Engineer: The target is an antiterminator from Pectobacteriaceae, possibly a single domain of it: MTDELKLTQAQKYWLQPILDQFGAWVYSGRLDRRQTSIISQFMARMRPAEYPSRPMCSDDDGRLISAIWDELYATSRTAWVLIFCRYVYGSSDRHLARVYRDALMIGDDSAAASNDPVKCLMSRRVPAHRPVDIPSISTCRRESLAMIESAEMLVYLRLTGALAERDRLNAQRKKLNGSR

The starting design is a 65-residue minibinder: HFKKPGEFLKVLGRFMPQLKEVGEKVLAKFTPASSEDDIKAFMKDNGLNDAQINLVMDLLRVRAN

Predicted structure:
Amino acid sequence: MTDELKLTQAQKYWLQPILDQFGAWVYSGRLDRRQTSIISQFMARMRPAEYPSRPMCSDDDGRLISAIWDELYATSRTAWVLIFCRYVYGSSDRHLARVYRDALMIGDDSAAASNDPVKCLMSRRVPAHRPVDIPSISTCRRESLAMIESAEMLVYLRLTGALAERDRLNAQRKKLNGSR
Amino acid sequence: HFKKPGEFLKVLGRFMPQLKEVGEKVLAKFTPASSEDDIKAFMKDNGLNDAQINLVMDLLRVRAN
């Protein structure tokens, strides 16, 4: 079975620590300052257990990955929320299944989907229009994992391309500086 | 013809049903020899935003390799 549209285990092993470090960078409040208190409200409601300090990515890497994250949001808000929960919060597969199911119950046309992705996640108290069939929790578990895997693949492709371009530009600079 | 059109459409449908629908039209009208600019223009005419167009192009390029 070729997984042309899935990451190999080696690719996941490379990518997932990078996204964990990005999540720590977001958790440290770097993204908070642009969105003012939304992440703080989310974190306050979760009352997280004491988390050991996590290594963070650099600000340059954080900005690069944030831009890729913004493209994901423009493509699929549900995928954005799932990958946010997984890497910023370290959410379990069970929790991600519930987040996915809640997103289906709210729908894409809810007020929370307008311009605030964290509000979409937090709007579980807003009555949703009733969809015809809500999948079982075991189906939501499979579908949320599949969506996260597809989102990870897209992030991988964008990130490896962006890093390769940065390396190419730095090599050009070293050639010019070395000629001096 | 593009390789493994079923997986391509399945991934697009995970993100949004509209992406799967446009993806089906892309597979019917274009080949790997087609100009990327022509494919992008077609997708824009079918209502996709730039992020969605970039997603579809990334997946098409993966399948061209």
């Amino acid at each position: 079975m070729t997984d042309e549209l899935k990451l190999t285990q080696a690719q996941k092993y490379w990518l997932q620590p990078i996204l964990d470090q990005f999540g720590a960078w977001v958790y440290s409040g770097r993204l908070d300052r642009r969105q003012t208190s939304i992440i703080s409200q989310f974190m306050a409601r979760m009352r997280p257990a004491e988390y050991p300090s996590r290594p963070m990515c650099s600000d340059d890497d954080g900005r690069l990955i944030s831009a890729i994250w913004d493209e994901l949001y423009a493509t699929s808000r549900t995928a954005w929320v799932l990958i946010f929960c997984r890497y910023v919060y370290g959410s379990s597969d069970r929790h991600l299944a519930r987040v996915y199911r809640d997103a289906l119950m709210i729908g894409d046309d809810s007020a929370a989907a307008s311009n605030d992705p964290v509000k979409c996640l937090m709007s579980r108290r807003v009555p949703a229009h009733r969809p015809v069939d809500i999948p079982s929790i075991s189906t939501c578990r499979r579908e949320s994992l599949a969506m996260i895997e597809s989102a990870e693949m897209l992030v991988y492709l964008r990130l490896t391309g962006a890093l390769a371009e940065r390396d190419r530009l730095n090599a050009q600079r070293k050639k010019l500086n070395g000629s001096r | 013809h593009f390789k493994k059109p079923g997986e391509f459409l399945k991934v697009l449908g995970r993100f949004m049903p509209q992406l799967k629908e446009v993806g089906e039209k892309v597979l019917a009208k274009f080949t790997p020899a087609s100009s990327e600019d022509d494919i992008k223009a077609f997708m824009k005419d079918n209502g996709l935003n730039d992020a969605q167009i970039n997603l579809v192009m990334d997946l098409l390029r993966v399948r061209a390799n």

Where do they meet?

Analyst: The binder's first and fourth helices lie against a largely helical site, with target residues E71 to A79 on one side and A146 to R158 on the other, joined by E4 and L5 from a loop. The target's L5, M153, L154 and L157 offer nonpolar surface among polar and charged neighbours. Every structure and outcome here is computed, and none is confirmed by experiment.

Engineer: The backbone of binder N54, in helix 4, hydrogen-bonds to target R158. If N54W were made, would binding suffer?

Analyst: Yes, predicted binding would suffer badly. The candidate has no reliable pose, so contacts cannot explain why, though tryptophan may be too bulky here. The starting design remains the running best.

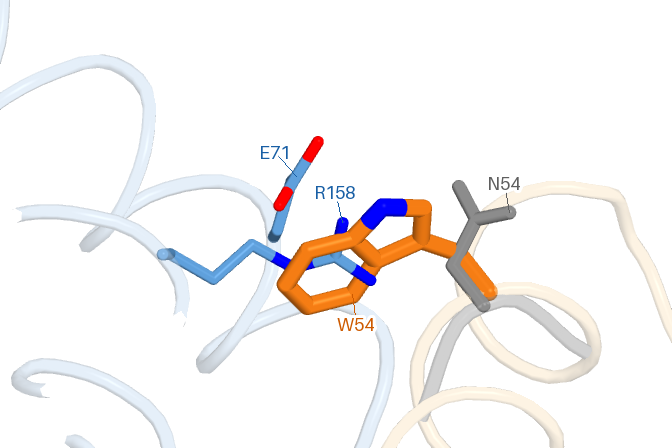
N54W laid onto the earlier pose near target E71 and R158, with the old side chain gray, the new one orange and target residues blue. Only one of the repeated predictions is pictured each time, with dashes for its possible hydrogen bonds; the text counts only contacts that most of the models share.

Engineer: Binder L59, on the same helix, only grazes target L5 and M153. Does L59G strengthen, weaken or preserve binding?

Analyst: Weakens it greatly, by this estimate, and the binder's placement becomes uncertain. Glycine removes a nonpolar side chain and tends to loosen helices; either could be responsible.

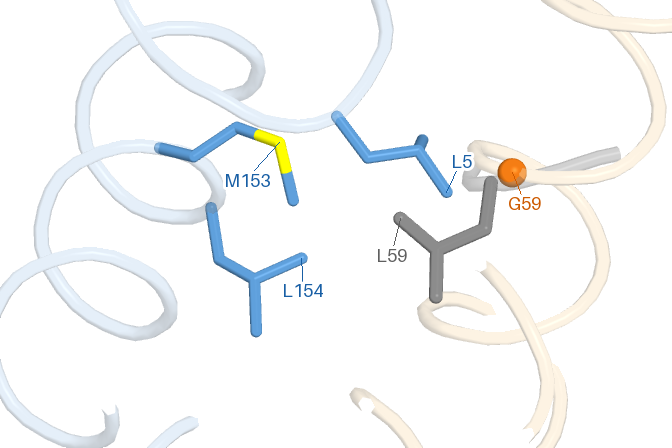
L59G laid onto the earlier pose, with target L5, M153 and L154.

Engineer: Binder Q52, early in helix 4, rests against target T75. Is Q52R beneficial, detrimental or neutral?

Analyst: Strongly beneficial in the prediction, making this the running best. R52 keeps the packing and adds a hydrogen bond to the T75 backbone, while binder A51 loses contact with target E71. Arginine's long reach and hydrogen-bond donors may help anchor this version of the binder.

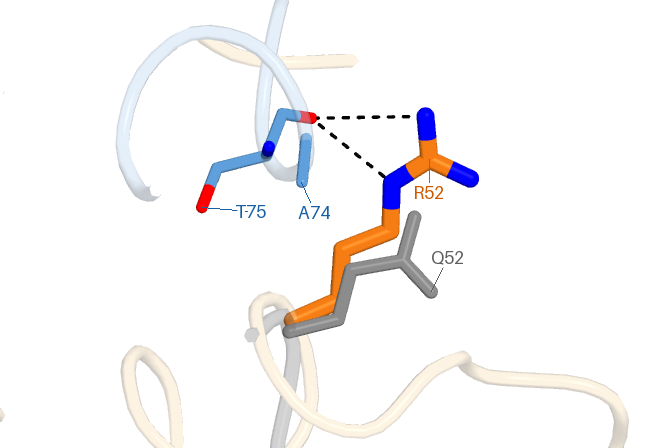
Q52R beside target A74 and T75.

Engineer: Binder K3 sits in a loop with no lasting target contact. Would K3E hurt binding?

Analyst: No, it is expected to hold steady. The glutamate finds no regular partner either, which probably explains why reversing the charge matters so little. K3 stays.

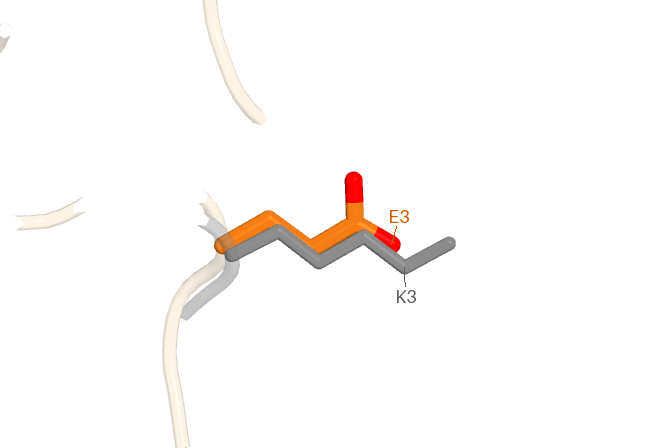
K3E, with no target residue near enough to draw.

Engineer: Binder F15, in helix 1, nestles among target T75, S76, A79, S150 and A151, and its backbone hydrogen-bonds to S76. Binder R52 holds T75. What is your estimate for F15N/R52Y?

Analyst: Much weaker predicted binding, with no dependable pose, so both residues stay. Trading a well-packed ring for a small polar amide is a plausible cause, but the two replacements cannot be separated.

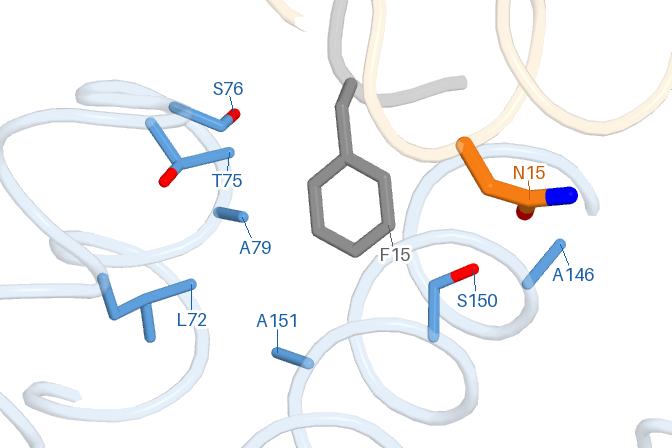
F15N among target T75, S76, A79, S150 and A151.

Engineer: With R52 in place, binder N54 still bonds through its backbone to target R158. Which label fits N54W now?

Analyst: Severely detrimental, as modelled, and again without a trustworthy pose. The same result in two backgrounds suggests that this position accommodates a large ring poorly.

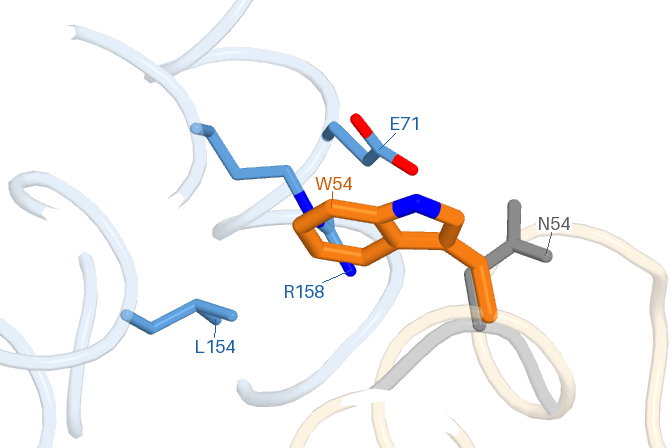
N54W laid onto the earlier pose, with target E71, L154 and R158.

Engineer: Binder E7, in helix 1, touches target L5 and the similarly charged D3. Binder L55, in helix 4, lies against target L154. Would binding suffer with E7A/L55A?

Analyst: No, predicted binding would actually improve, and both replacements carry forward. A7 just brushes target D3, E4 and L5, while A55 still meets L154. Binder L59 now packs against L5 and L154, and binder F15 gains L154 while losing T75. Relief of charge repulsion may help, as may the room left around L154, but neither replacement can take the credit alone.

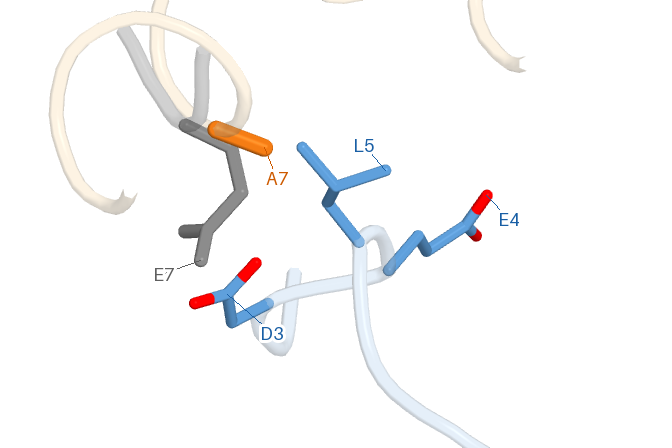
E7A beside target D3, E4 and L5.

Engineer: Binder R52 now has a salt bridge to target D109 as well as its hold on T75. Binder K40, in helix 3, has no stable target contact. Does K40E/R52E strengthen, weaken or preserve binding?

Analyst: Weakens it, by this estimate, so the pair is dropped. E52 only skims target A74 and T75. Glutamate cannot donate the hydrogen bond or pair with D109, a likely cause, although K40E could contribute.

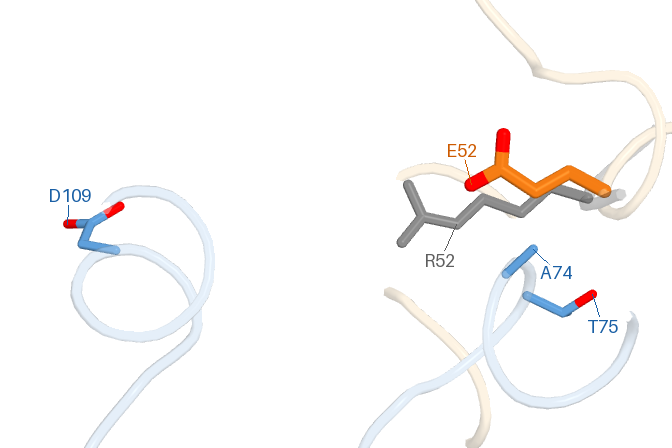
R52E with target A74, T75 and D109.

Engineer: Binder R14, in helix 1, contacts target A146 and hydrogen-bonds to S150, while binder L59 meets target L5 and L154. Choose a label for R14V/L59Y.

Analyst: Detrimental in the prediction, so neither is kept. V14 touches target A146 and M147 but lacks the S150 bond. Y59 contacts L5, M153 and L154 and bonds to the S150 backbone. Binder D58 gains L154, whereas binder F15 loses both L154 and its bond to S76. The added contacts may not repay what positions 14 and 15 give up.

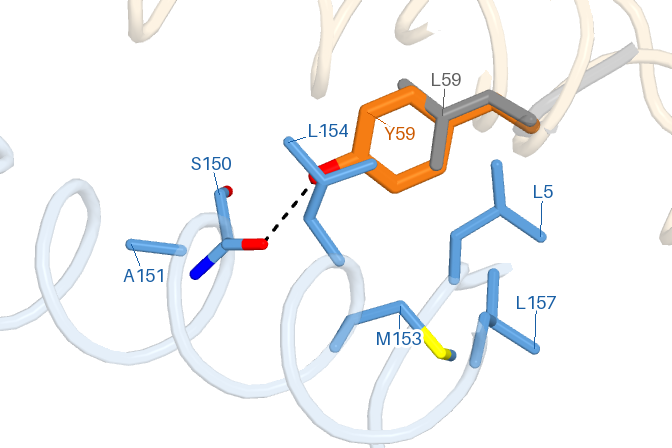
L59Y with target L5, S150, M153 and L154.

Engineer: R14D/R52N replaces the binder arginine at target A146 and S150, and the one at T75 and D109. Would binding suffer?

Analyst: Yes, the computed loss is large, and both arginines stay. No reliable pose emerges. The shorter side chains may fail to reach their partners, but each one's share is unknown.

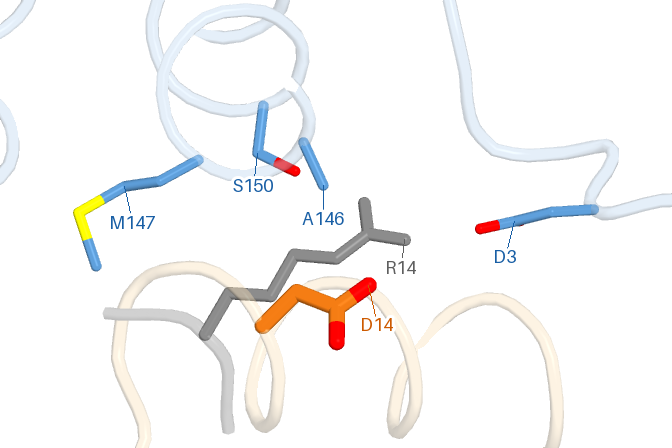
R14D laid onto the earlier pose, with target D3, A146, M147 and S150.

Engineer: Binder A7 lightly touches target D3, E4 and L5, and binder R52 still engages T75 and D109. What is your best estimate for A7N/R52V?

Analyst: Binding is predicted to weaken sharply, leaving the running best unchanged. The pose is too uncertain to read. Valine's side chain makes no hydrogen bonds and suits helices less well, which could matter, but so could A7N.

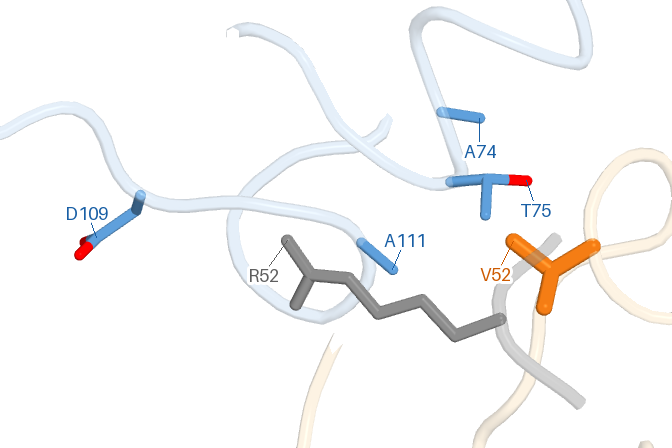
R52V with target A74, T75, D109 and A111.

Engineer: Binder M16, in a loop, makes only glancing contact with target T75. Is M16Q beneficial, detrimental or neutral?

Analyst: Neutral, as modelled, so M16 stays. Q16 hydrogen-bonds to target D108, but that bond may merely replace ones both groups would make with water.

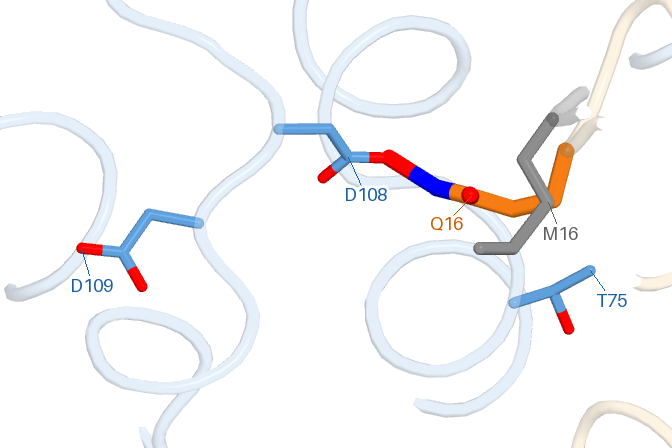
M16Q near target T75, D108 and D109.

Engineer: In the running best, binder N54 hydrogen-bonds to target E71, and binder A55 sits against L154. Would N54D/A55S cost any binding?

Analyst: No, predicted binding would stay about level, and the pair is not adopted. S55 keeps L154 and hydrogen-bonds to target T75 and R158, and the backbone of binder A51 also bonds to R158. However, D54 puts a negative charge beside E71, so gains and repulsion may cancel.

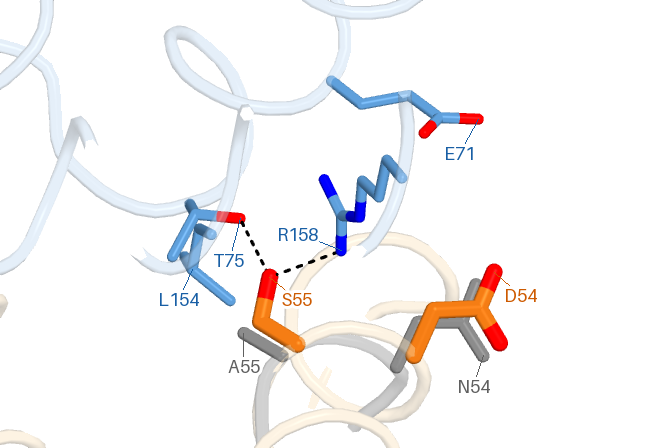
N54D/A55S with target E71, T75, L154 and R158.

Engineer: Binder R63, late in helix 4, now scarcely reaches target E4 and L5. Does R63I strengthen, weaken or preserve binding?

Analyst: Strengthens it, by this estimate, and the candidate becomes the running best. I63 packs against target L5. Elsewhere, binder K4 bonds to the backbone of target E4, and binder D58 and V62 gain target L157 and M153, respectively. A compact nonpolar side chain probably suits that leucine better than a loosely engaged charge.

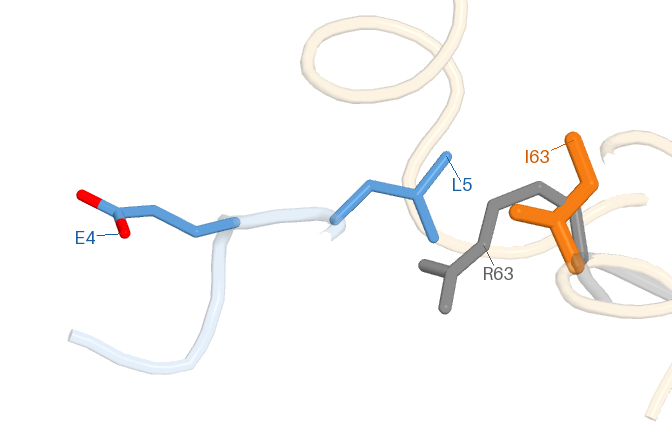
R63I beside target E4 and L5.

Engineer: Binder V11, in helix 1, also leans on target L5. Which label does V11I get?

Analyst: Neutral in the prediction, so V11 remains. I11 keeps the same partner, while binder N54 gains packing against target R158 and binder V62 loses M153. The extra carbon seems to shuffle contacts without a net benefit.

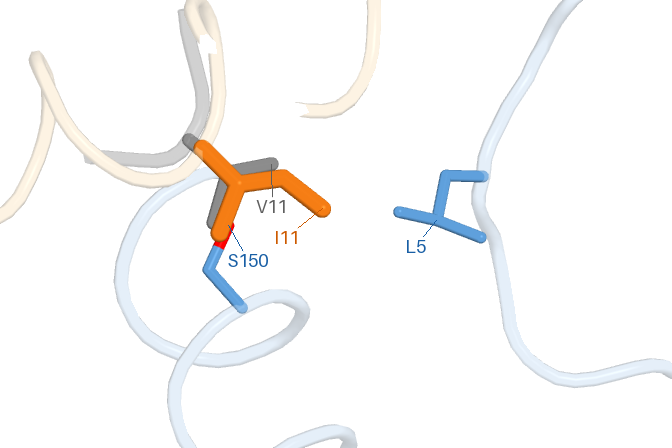
V11I with target L5 and S150.

Engineer: Binder R52 now rests on target T75, hydrogen-bonds to S110 and the backbones of A74 and T75, and lies near the positive R77. Would reverting it with R52Q hurt binding?

Analyst: No, it is predicted to hold steady, though R52 is retained. Q52 keeps only the T75 packing. Escaping repulsion from R77 may offset the lost bonds, or the intervening replacements may make them less necessary. Arginine's earlier advantage appears to depend on its surroundings.

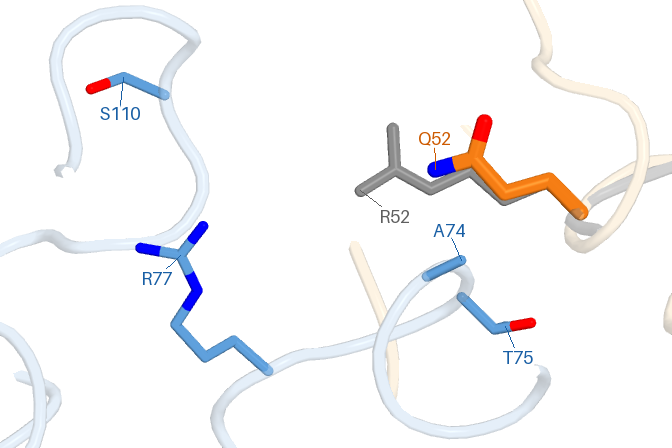
R52Q with target A74, T75, R77 and S110.

Engineer: Binder A7 now packs against target D3, E4 and L5. Binder F15 sits among S76, A79, S150, A151 and L154, with its backbone bonded to S76. How do you expect A7S/F15Y to affect binding?

Analyst: It weakens, by this estimate, and the pair is set aside. S7 loses D3 but bonds to the L5 backbone. Y15 adds a bond to the S150 backbone and loses A79 and A151. Binder V62 gains target L5, while binder K4 and A51 lose target E4 and E71, respectively. The tyrosine hydroxyl may pull the ring away from the alanines, though this candidate alone cannot establish that.

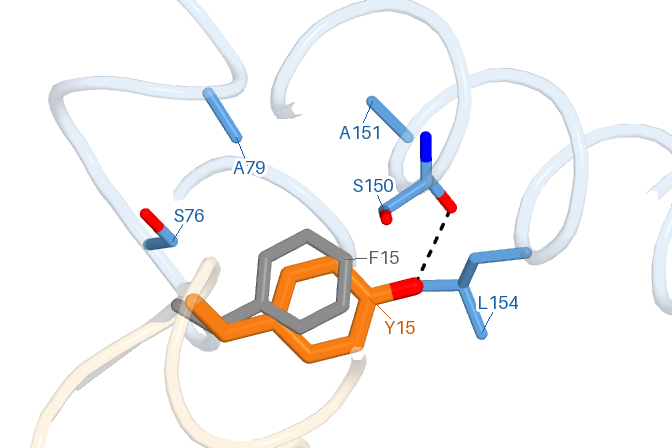
F15Y among target S76, A79, S150, A151 and L154.

Engineer: Take A7S alone, at that same contact with target D3, E4 and L5. Beneficial, detrimental or neutral?

Analyst: Neutral, as computed, so A7 stays. S7 again touches E4 and L5 and bonds to the L5 backbone, and binder V62 gains L5. Serine seems small enough to fit, which points to F15Y as the liability in the preceding pair.

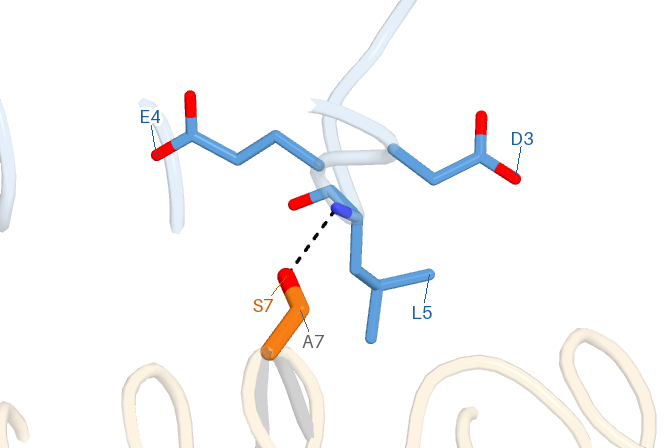
A7S beside target D3, E4 and L5.

Engineer: Which design is best overall?

Analyst: The one carrying E7A/Q52R/L55A/R63I, which has a confidently modelled interface and far better predicted binding than the start: HFKKPGAFLKVLGRFMPQLKEVGEKVLAKFTPASSEDDIKAFMKDNGLNDARINAVMDLLRVIAN

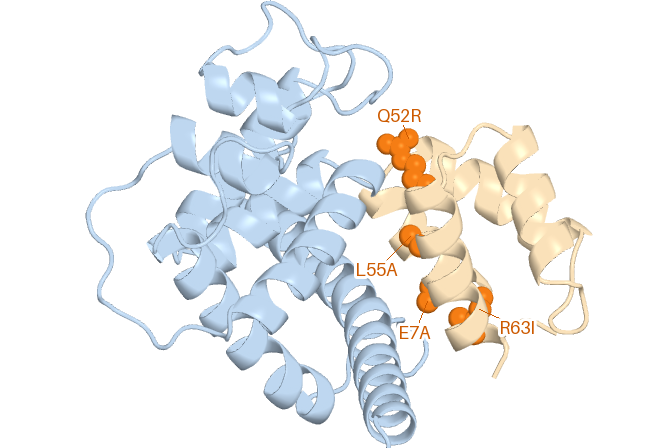
The whole final complex, with the target pale blue, the binder pale orange and side chains that differ from the start as orange spheres.

Engineer: What does this target want from a binder?

Analyst: The predictions favor nonpolar cover for target L5, M153, L154 and L157, supplied by binder V11, A55, L59, V62 and I63. They favor phenylalanine at binder position 15, against target A79 and A151, and a small uncharged residue at position 7, beside the acidic D3 and E4.

Around that core, the favored design keeps binder R14 bonded to target S150, and binder N54 and D58 engaged with target R158. At position 52, arginine reaches the target backbone near T75, although glutamine does about as well in the final setting.

The predictions argue against tryptophan at 54, glycine at 59 and probably tyrosine at 15. Candidates that remove R14, put asparagine at 15, or give position 52 glutamate, asparagine, valine or tyrosine also fare worse, though that evidence comes only from paired replacements. An added hydrogen bond often brings no predicted gain, so it is a poor reason to give up existing packing.